The surface that the binder covers on this target, a PAAR repeat-containing protein from Burkholderiaceae, is made of short stretches of strand and their neighboring loops. Glycines, prolines and other nonpolar residues lie there alongside polar and charged side chains.

Target sequence: MATMLAIKGNRTTTGGQVLEGDENFSDENGALAKDGGLASCGRCGHPGPMLGTAQGWGLTGATAAVKDNDIVACQCPRGVNRVIARSEYYDG

The starting design, an 89-residue minibinder: GKYKFKSKDKNVKNFRVIPISKNTKYIIFDYLHKGKEYHFFIEVKGDTAKVYAGIEGEEEKEPKKLTISAKELEKYLNNVEKLVEKIEQ

Predicted structure:
């Protein structure tokens, strides 16, 4: 089953958004989010890295892209802040 | 910067240092302690570190909080068991 991948500007479950995408993996469909890239949090106000799980994408400085529902490791309890992927990119 | 944030603790996983600004960085890692998995989020601002620790499976609870110096944090990152003991007090 294919899973949608996140891009810069996608929202998170706490009302934050993906703040970074890979400059070398971007087009009119958006800049692909990567493991270790920052997303904000609408609850705690502390951005944190996305914990991307989509292996094998060969992104700049990361080996994984970010799937729908991957964790943003902000100050909130782990798992509260998750990426809501909305893009034309799919894993799997 | 003024401090070197690293961990030699073998039970520390997914250790990351994230520069936010000239004076602020976040330190994020996981730590397994007596069957509990802790999720650490630490805001280092200047010489002060605000430590937040949540426990895997207890997401309804607010993280435990501890404020220490950045110098103390530098030492605790190599012995996270002591950091856990301090934050649990």
């Amino acid at each position: 089953m294919a899973t949608m991948l996140a891009i810069k500007g996608n929202r998170t479950t706490t009302g934050g958004q993906v703040l970074e995408g890979d400059e070398n993996f971007s087009d009119e469909n958006g800049a692909l989010a990567k493991d270790g890239g920052l997303a904000s949090c609408g609850r705690c106000g502390h951005p944190g890295p996305m914990l991307g799980t989509a292996q094998g994408w060969g992104l700049t400085g990361a080996t994984a892209a970010v799937k729908d529902n991957d964790i943003v490791a902000c100050q909130c309890p782990r798992g509260v802040n998750r990426v809501i992927a909305r893009s034309e990119y799919y894993d799997g | 910067g003024k401090y070197k944030f690293k961990s030699k603790d073998k039970n520390v996983k997914n250790f990351r240092v994230i520069p936010i600004s000239k004076n602020t960085k976040y330190i994020i890692f996981d730590y397994l302690h007596k069957g509990k998995e802790y999720h650490f989020f630490i805001e280092v601002k200047g010489d002060t570190a605000k430590v937040y620790a949540g426990i895997e499976g207890e997401e309804e609870k607010e993280p435990k909080k501890l404020t220490i110096s950045a110098k103390e944090l530098e030492k605790y990152l190599n012995n996270v068991e002591k950091l856990v003991e301090k934050i649990e007090q």

All structures and outcomes here are computed predictions, not measurements, and real binding may differ.

## Trial 1: K61Y

Problem: The starting design is the current lead, and its placement on the target is too uncertain to assign contacts. What does K61Y, in a binder loop, do?

Solution: The change is predicted to be damaging and is dropped. The placement stays uncertain, so no contact explains the result.

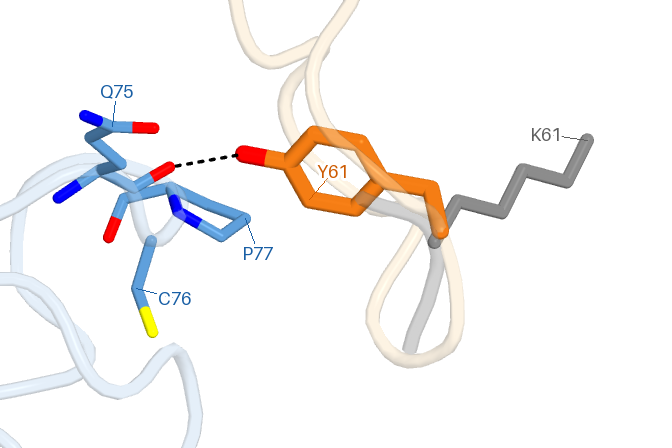
K61Y near target Q75, C76 and P77, with the binders superimposed, the old side chain gray, the new one orange and target residues blue. Only one of the repeated predictions is pictured each time, with dashes for its possible hydrogen bonds; the discussion ignores those that don't recur across predictions.

## Trial 2: D30S

Problem: Binder D30, in the second strand, has no assignable partner. How does D30S, which removes its charge, fare?

Solution: It is predicted to be deleterious. The binder still lacks a reliable pose, leaving the cause unknown, and D30 stays.

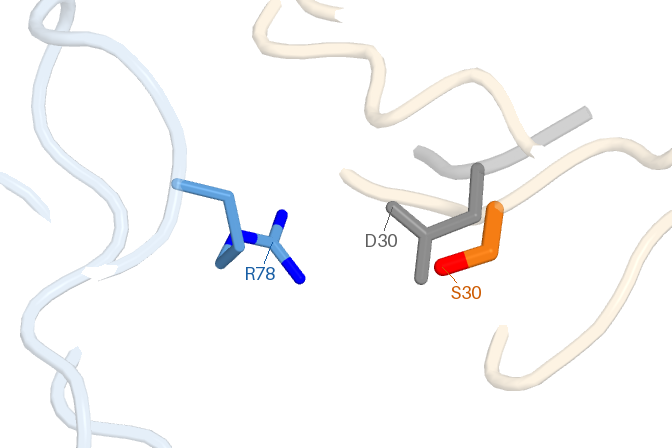
D30S beside target R78.

## Trial 3: Y52R

Problem: Y52R puts a positive charge in the binder's fourth strand, replacing a tyrosine whose contacts are undefined. What follows?

Solution: Arginine is predicted to be damaging and is not kept. There is no dependable interface from which to read a reason.

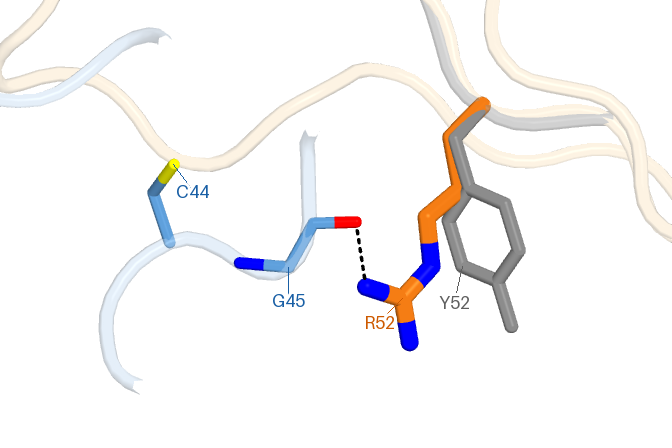
Y52R in superimposed binders, with target C44 and G45.

## Trial 4: I28F

Problem: Binder I28, in the second strand, likewise has no defined contacts. What comes of adding an aromatic ring with I28F?

Solution: The ring is predicted to be deleterious. Docking remains unresolved, and the starting design is still the current lead.

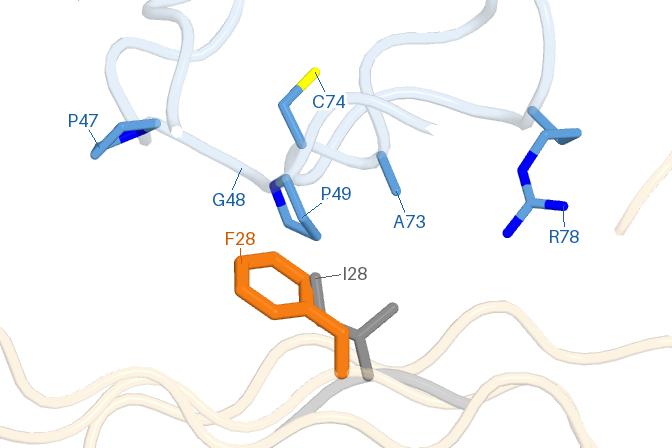
I28F with target P47, G48, P49, A73, C74 and R78.

## Trial 5: H39N

Problem: H39N exchanges a histidine of unknown contacts for a smaller amide in the binder's third strand. What is the effect?

Solution: The change is predicted to be highly advantageous and gives the new current lead. The binder now takes a well-defined pose, with N39 resting against target R78 and hydrogen-bonding to its backbone. The compact amide probably meets that backbone at a geometry the ring cannot match.

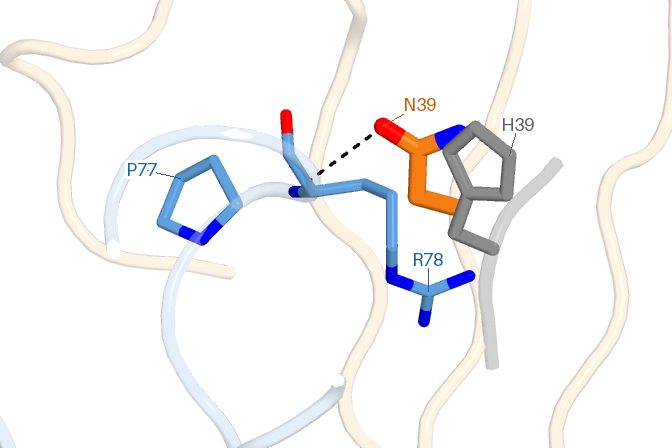
H39N next to target P77 and R78.

## Trial 6: Y52D and E59M

Problem: Binder Y52 lies against target Q75. Binder E59, in a loop, touches target P77 and V80, and its backbone hydrogen-bonds to target R43. How do Y52D and E59M fare together?

Solution: The pair is predicted to destabilize the complex greatly and is discarded. The defined pose disappears. Partly burying an aspartate could be costly, but neither change can be blamed alone.

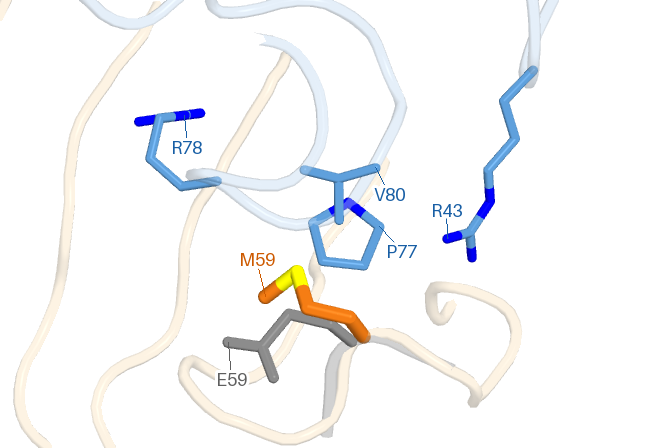
E59M overlaid on the current lead, with target R43, P77, R78 and V80.

## Trial 7: F41Y

Problem: In the third strand, binder F41 sits against target H46, A73, C74 and Q75. What happens when F41Y adds a hydroxyl?

Solution: This is predicted to be severely damaging, so F41 stays. Tyrosine hydrogen-bonds to the backbone of target P47 but leaves H46, while binder Y26 loses target L38 and binder I28 loses target A73. Accommodating the hydroxyl seems to cost more in packing than the bond repays.

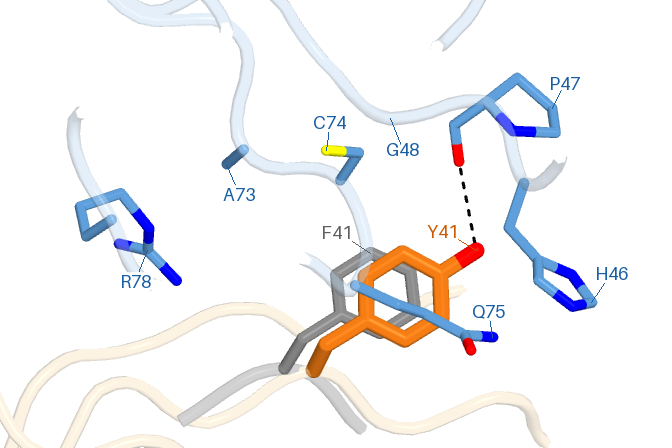
F41Y among target H46, P47, A73, C74 and Q75.

## Trial 8: R16V

Problem: Binder R16, in the first strand, forms a salt bridge with target D35. How does R16V, with its short, strand-favoring side chain, compare?

Solution: Valine is predicted to be strongly deleterious and is rejected. The binder can no longer be placed reliably, suggesting that arginine's reach and charge help to anchor it.

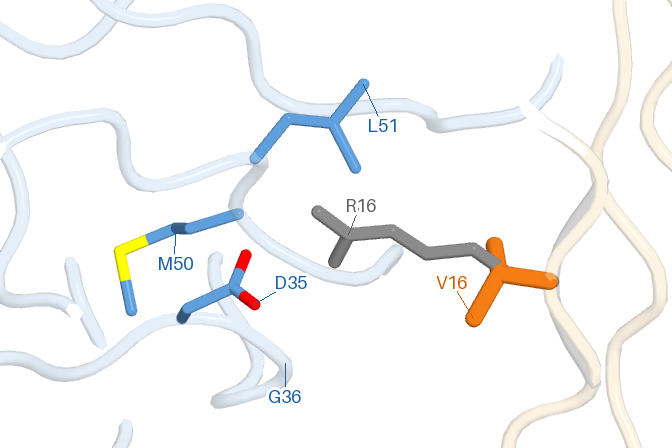
R16V overlaid on the current lead, with target D35, G36, M50 and L51.

## Trial 9: Y52T

Problem: Binder Y52 leans on target Q75. What does trading its ring for a small polar side chain, Y52T, do?

Solution: Y52T is predicted to stabilize the complex and joins the current lead. Threonine still touches target Q75, so the contacts at this position do not explain the gain. Its branched shape may suit the strand while taking less room.

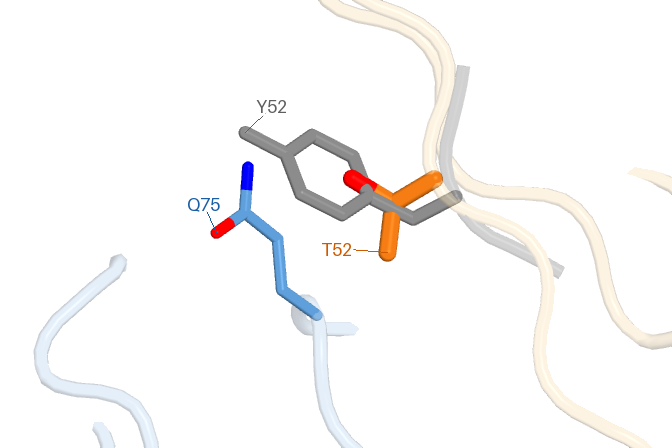
Y52T beside target Q75.

## Trial 10: E59I

Problem: Binder E59 contacts target P77 and V80, with a hydrogen bond from its backbone to target R43. What is the result of the nonpolar change E59I?

Solution: It is predicted to be neutral, and the current lead stands. Isoleucine keeps only target V80, while binder P63 gains target C76. The losses and gains may roughly cancel.

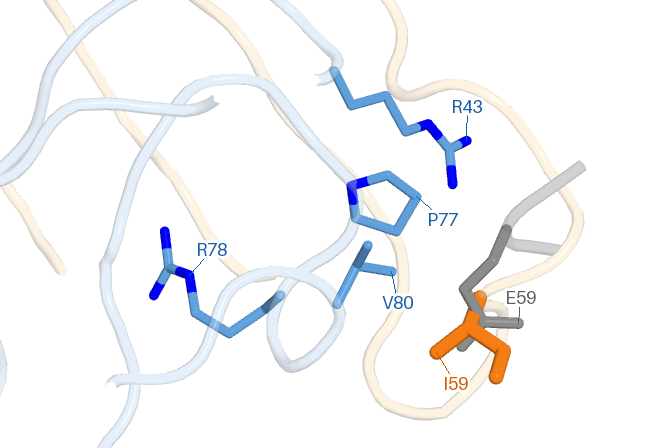
E59I with target R43, P77, R78 and V80.

## Trial 11: R16N

Problem: Binder R16 pairs with target D35. What happens with R16N, which is polar but shorter and uncharged?

Solution: The change is predicted to destabilize the complex markedly and is dropped. Asparagine touches target P49, the salt bridge is gone and the binder shifts. Binder I18 gains target L38 and G48, while binder Y26 trades target L38, G48 and P49 for a hydrogen bond to H46. As with valine, losing the charge pair appears to unsettle the whole pose.

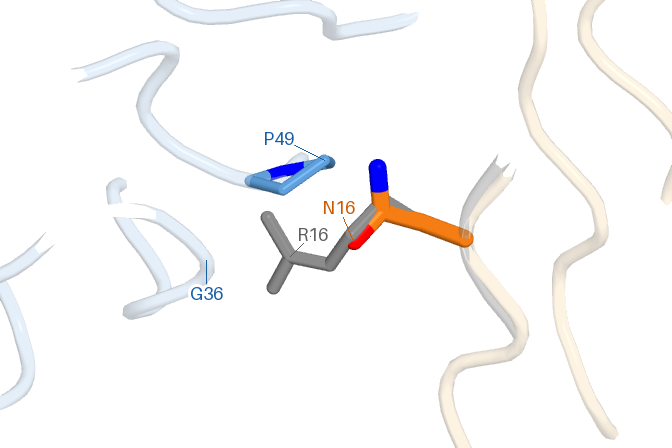
R16N in superimposed binders, with target G36 and P49.

## Trial 12: I28F

Problem: In the current lead, binder I28 nestles against target L51 and A73. How does I28F fare in this setting?

Solution: Phenylalanine is predicted to be highly damaging and is not adopted. No clear binding mode survives, probably because the ring is too large for the space between strand and target.

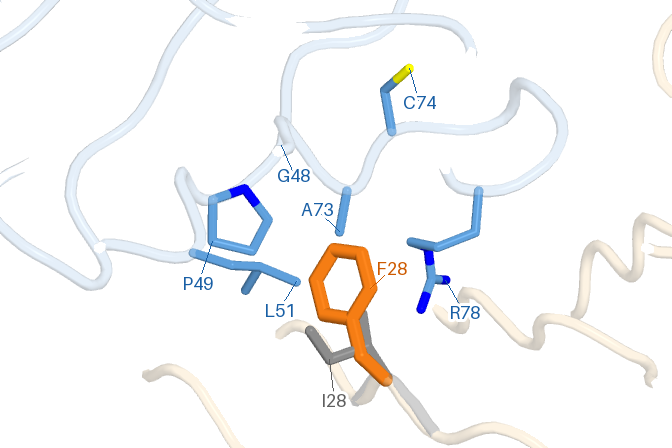
I28F overlaid on the current lead, near target P49, L51 and A73.

## Trial 13: F41H

Problem: Binder F41 now touches target H46, G48, A73, C74 and Q75. What does a smaller, more polar ring, F41H, do?

Solution: It is predicted to be strongly deleterious, and F41 is retained. Histidine keeps only target C74 and Q75. Binder R16 gains target L51, but binder Y26 loses target H46 and P49, and binder E43 loses its hydrogen bond to target H46. Together with F41Y, this suggests a site suited to a fully nonpolar ring.

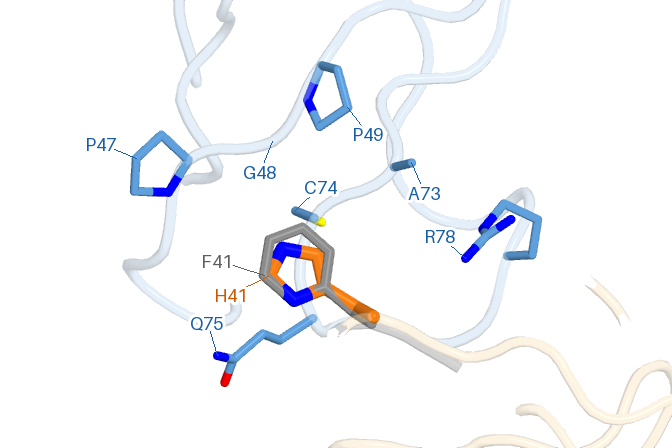
F41H among target G48, P49, A73, C74 and Q75.

## Trial 14: Y26W

Problem: In the second strand, binder Y26 covers target L38, H46, G48 and P49. What follows from widening the ring with Y26W?

Solution: Tryptophan is predicted to be damaging, so Y26 remains. It keeps those partners and adds target P47, but binder E43 loses its hydrogen bond to target H46 and binder T52 parts from target Q75. The larger ring may gain coverage at its neighbors' expense.

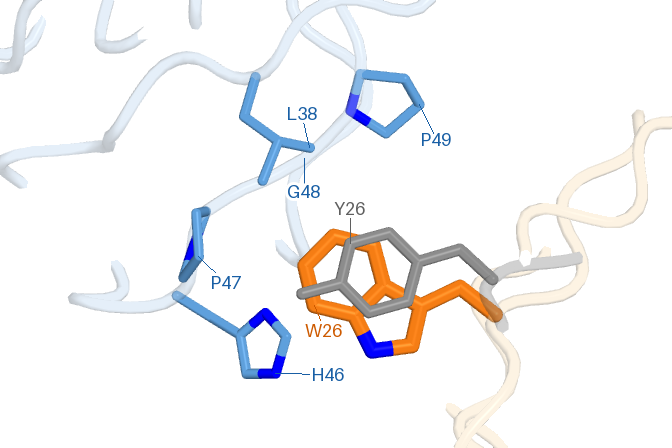
Y26W with target L38, H46, P47, G48 and P49.

## Trial 15: I18W and E43K

Problem: Binder I18, in the first strand, touches target P49, and binder E43, in the third, hydrogen-bonds to target H46. What do I18W and E43K do together?

Solution: They are predicted to destabilize the complex severely, and both are discarded. Tryptophan reaches target G36 as well as P49, but lysine finds no lasting partner. Binder Y26 and F41 both leave target H46, with Y26 now touching target P47 and hydrogen-bonding to its backbone. Disruption around that histidine is a plausible cause, though the two changes cannot be separated.

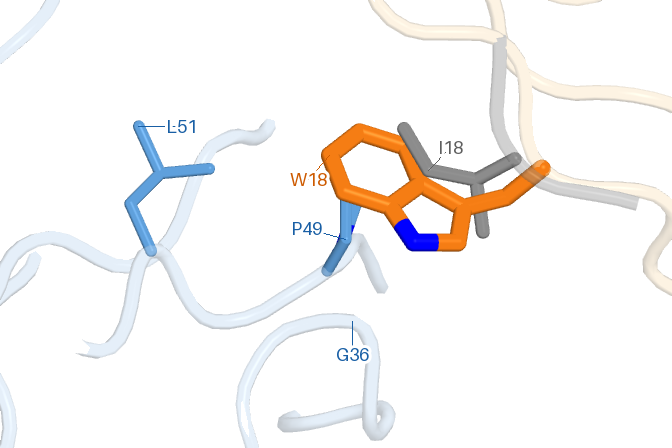
I18W near target G36, P49 and L51.

## Trial 16: I28H

Problem: Binder I28 faces target L51 and A73. How does a polar ring, I28H, fare there?

Solution: Histidine is predicted to be highly deleterious and is set aside. As with phenylalanine, the pose becomes uncertain. A rigid ring probably fits poorly, and burying polar atoms against these nonpolar partners may add to the cost.

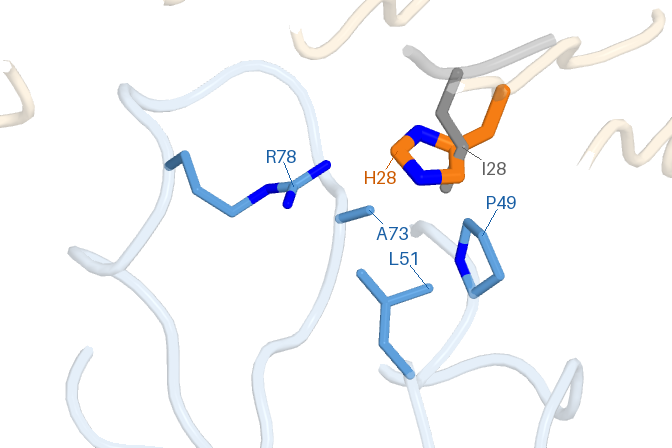
I28H overlaid on the current lead, with target P49, L51, A73 and R78.

## Trial 17: E60K

Problem: Binder E60, in a loop, makes no persistent contact with the target. What does reversing its charge with E60K do?

Solution: The reversal is predicted to be tolerated, with no clear gain, and is not carried forward. Lysine also stays free of the target, which probably explains why the charge matters little.

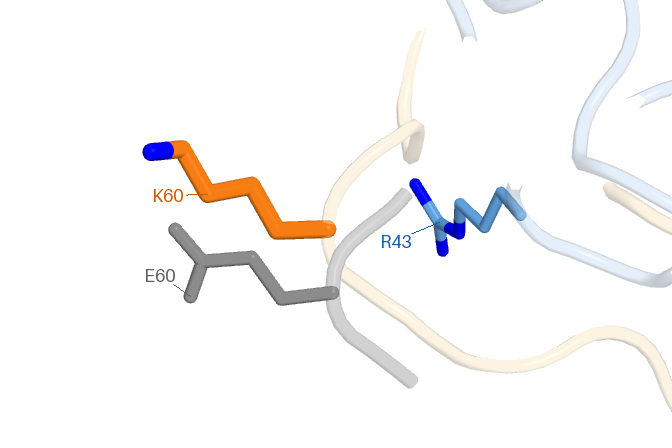
E60K with target R43.

## Trial 18: I28V

Problem: I28V removes one carbon from the binder side chain that meets target L51 and A73. What is the outcome?

Solution: Valine is predicted to be beneficial and enters the current lead. It touches target P49 and A73. Elsewhere, binder R16, I18 and F41 gain target L51, G36 and P49, respectively. A smaller branched residue may let the sheet settle closer, consistent with the poor showing of rings here.

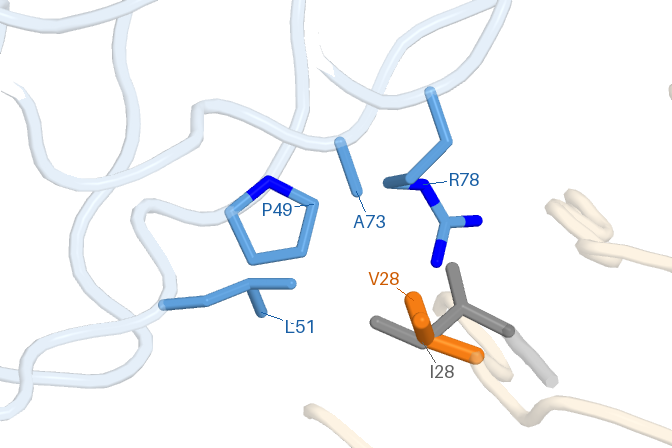
I28V with target P49, L51, A73 and R78.

## Trial 19: E59I and K71E

Problem: Binder E59 now touches only target P77, while binder K71, in the helix, has no regular target partner. How do E59I and K71E fare together?

Solution: The pair is predicted to be advantageous, and both are kept. Isoleucine lies against target V80, a reasonable nonpolar match, while binder E71 makes no lasting target contact. E59I alone is neutral in an earlier lead, so the gain could reflect K71E, the altered setting or the combination.

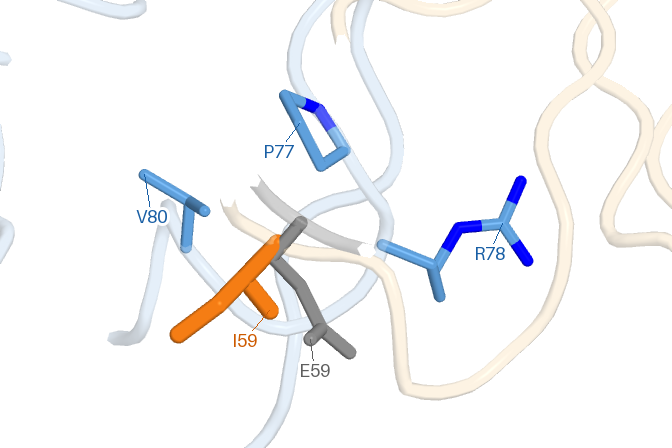
E59I near target P77, R78 and V80.

## The best design and what the target wants

The best design carries I28V, H39N, Y52T, E59I and K71E. Together they are predicted to stabilize the complex greatly relative to the start, with a confidently modelled interface.

Final sequence: GKYKFKSKDKNVKNFRVIPISKNTKYIVFDYLHKGKEYNFFIEVKGDTAKVTAGIEGEIEKEPKKLTISAEELEKYLNNVEKLVEKIEQ

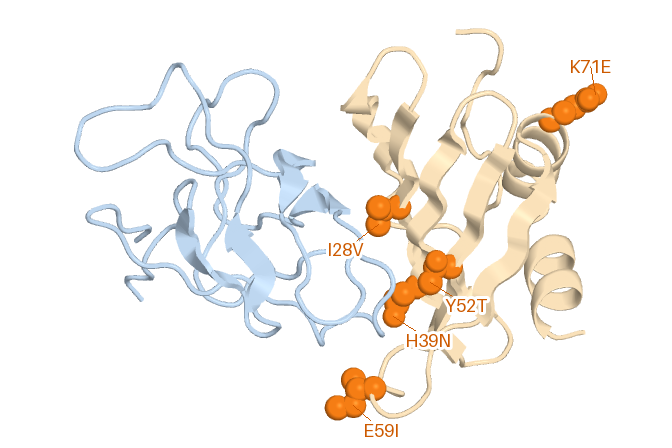
The whole final complex, with the target pale blue, the binder pale orange and side chains that differ from the start as orange spheres.

The predictions favor a binder sheet with a closely fitted, largely nonpolar center. Binder F41 spans target H46, G48, P49, A73, C74 and Q75, and binder Y26 covers target L38, H46, G48 and P49. Binder position 28 does best with a small branched side chain, which in the final model meets target P49, L51 and A73. Binder I18 and I20 extend this face over target G36, P49 and L38.

Around that center, the models favor matched polar groups: arginine at binder position 16 for target D35, asparagine at 39 for target R78 and threonine at 52 for target Q75. Binder E43 hydrogen-bonds to target H46, binder D30 and E62 form salt bridges with target R78 and R43, respectively, and the backbone of binder F40 hydrogen-bonds to target R78. In the loop, binder I59 and P63 cover target V80, C76 and P77. The separate worth of these last contacts is less certain.

The predictions argue against rings at binder position 28, polar rings at 41, tryptophan at 26 and short, uncharged residues at 16. They also favor preserving the fit of the whole sheet over adding a local hydrogen bond or contact that displaces its neighbors.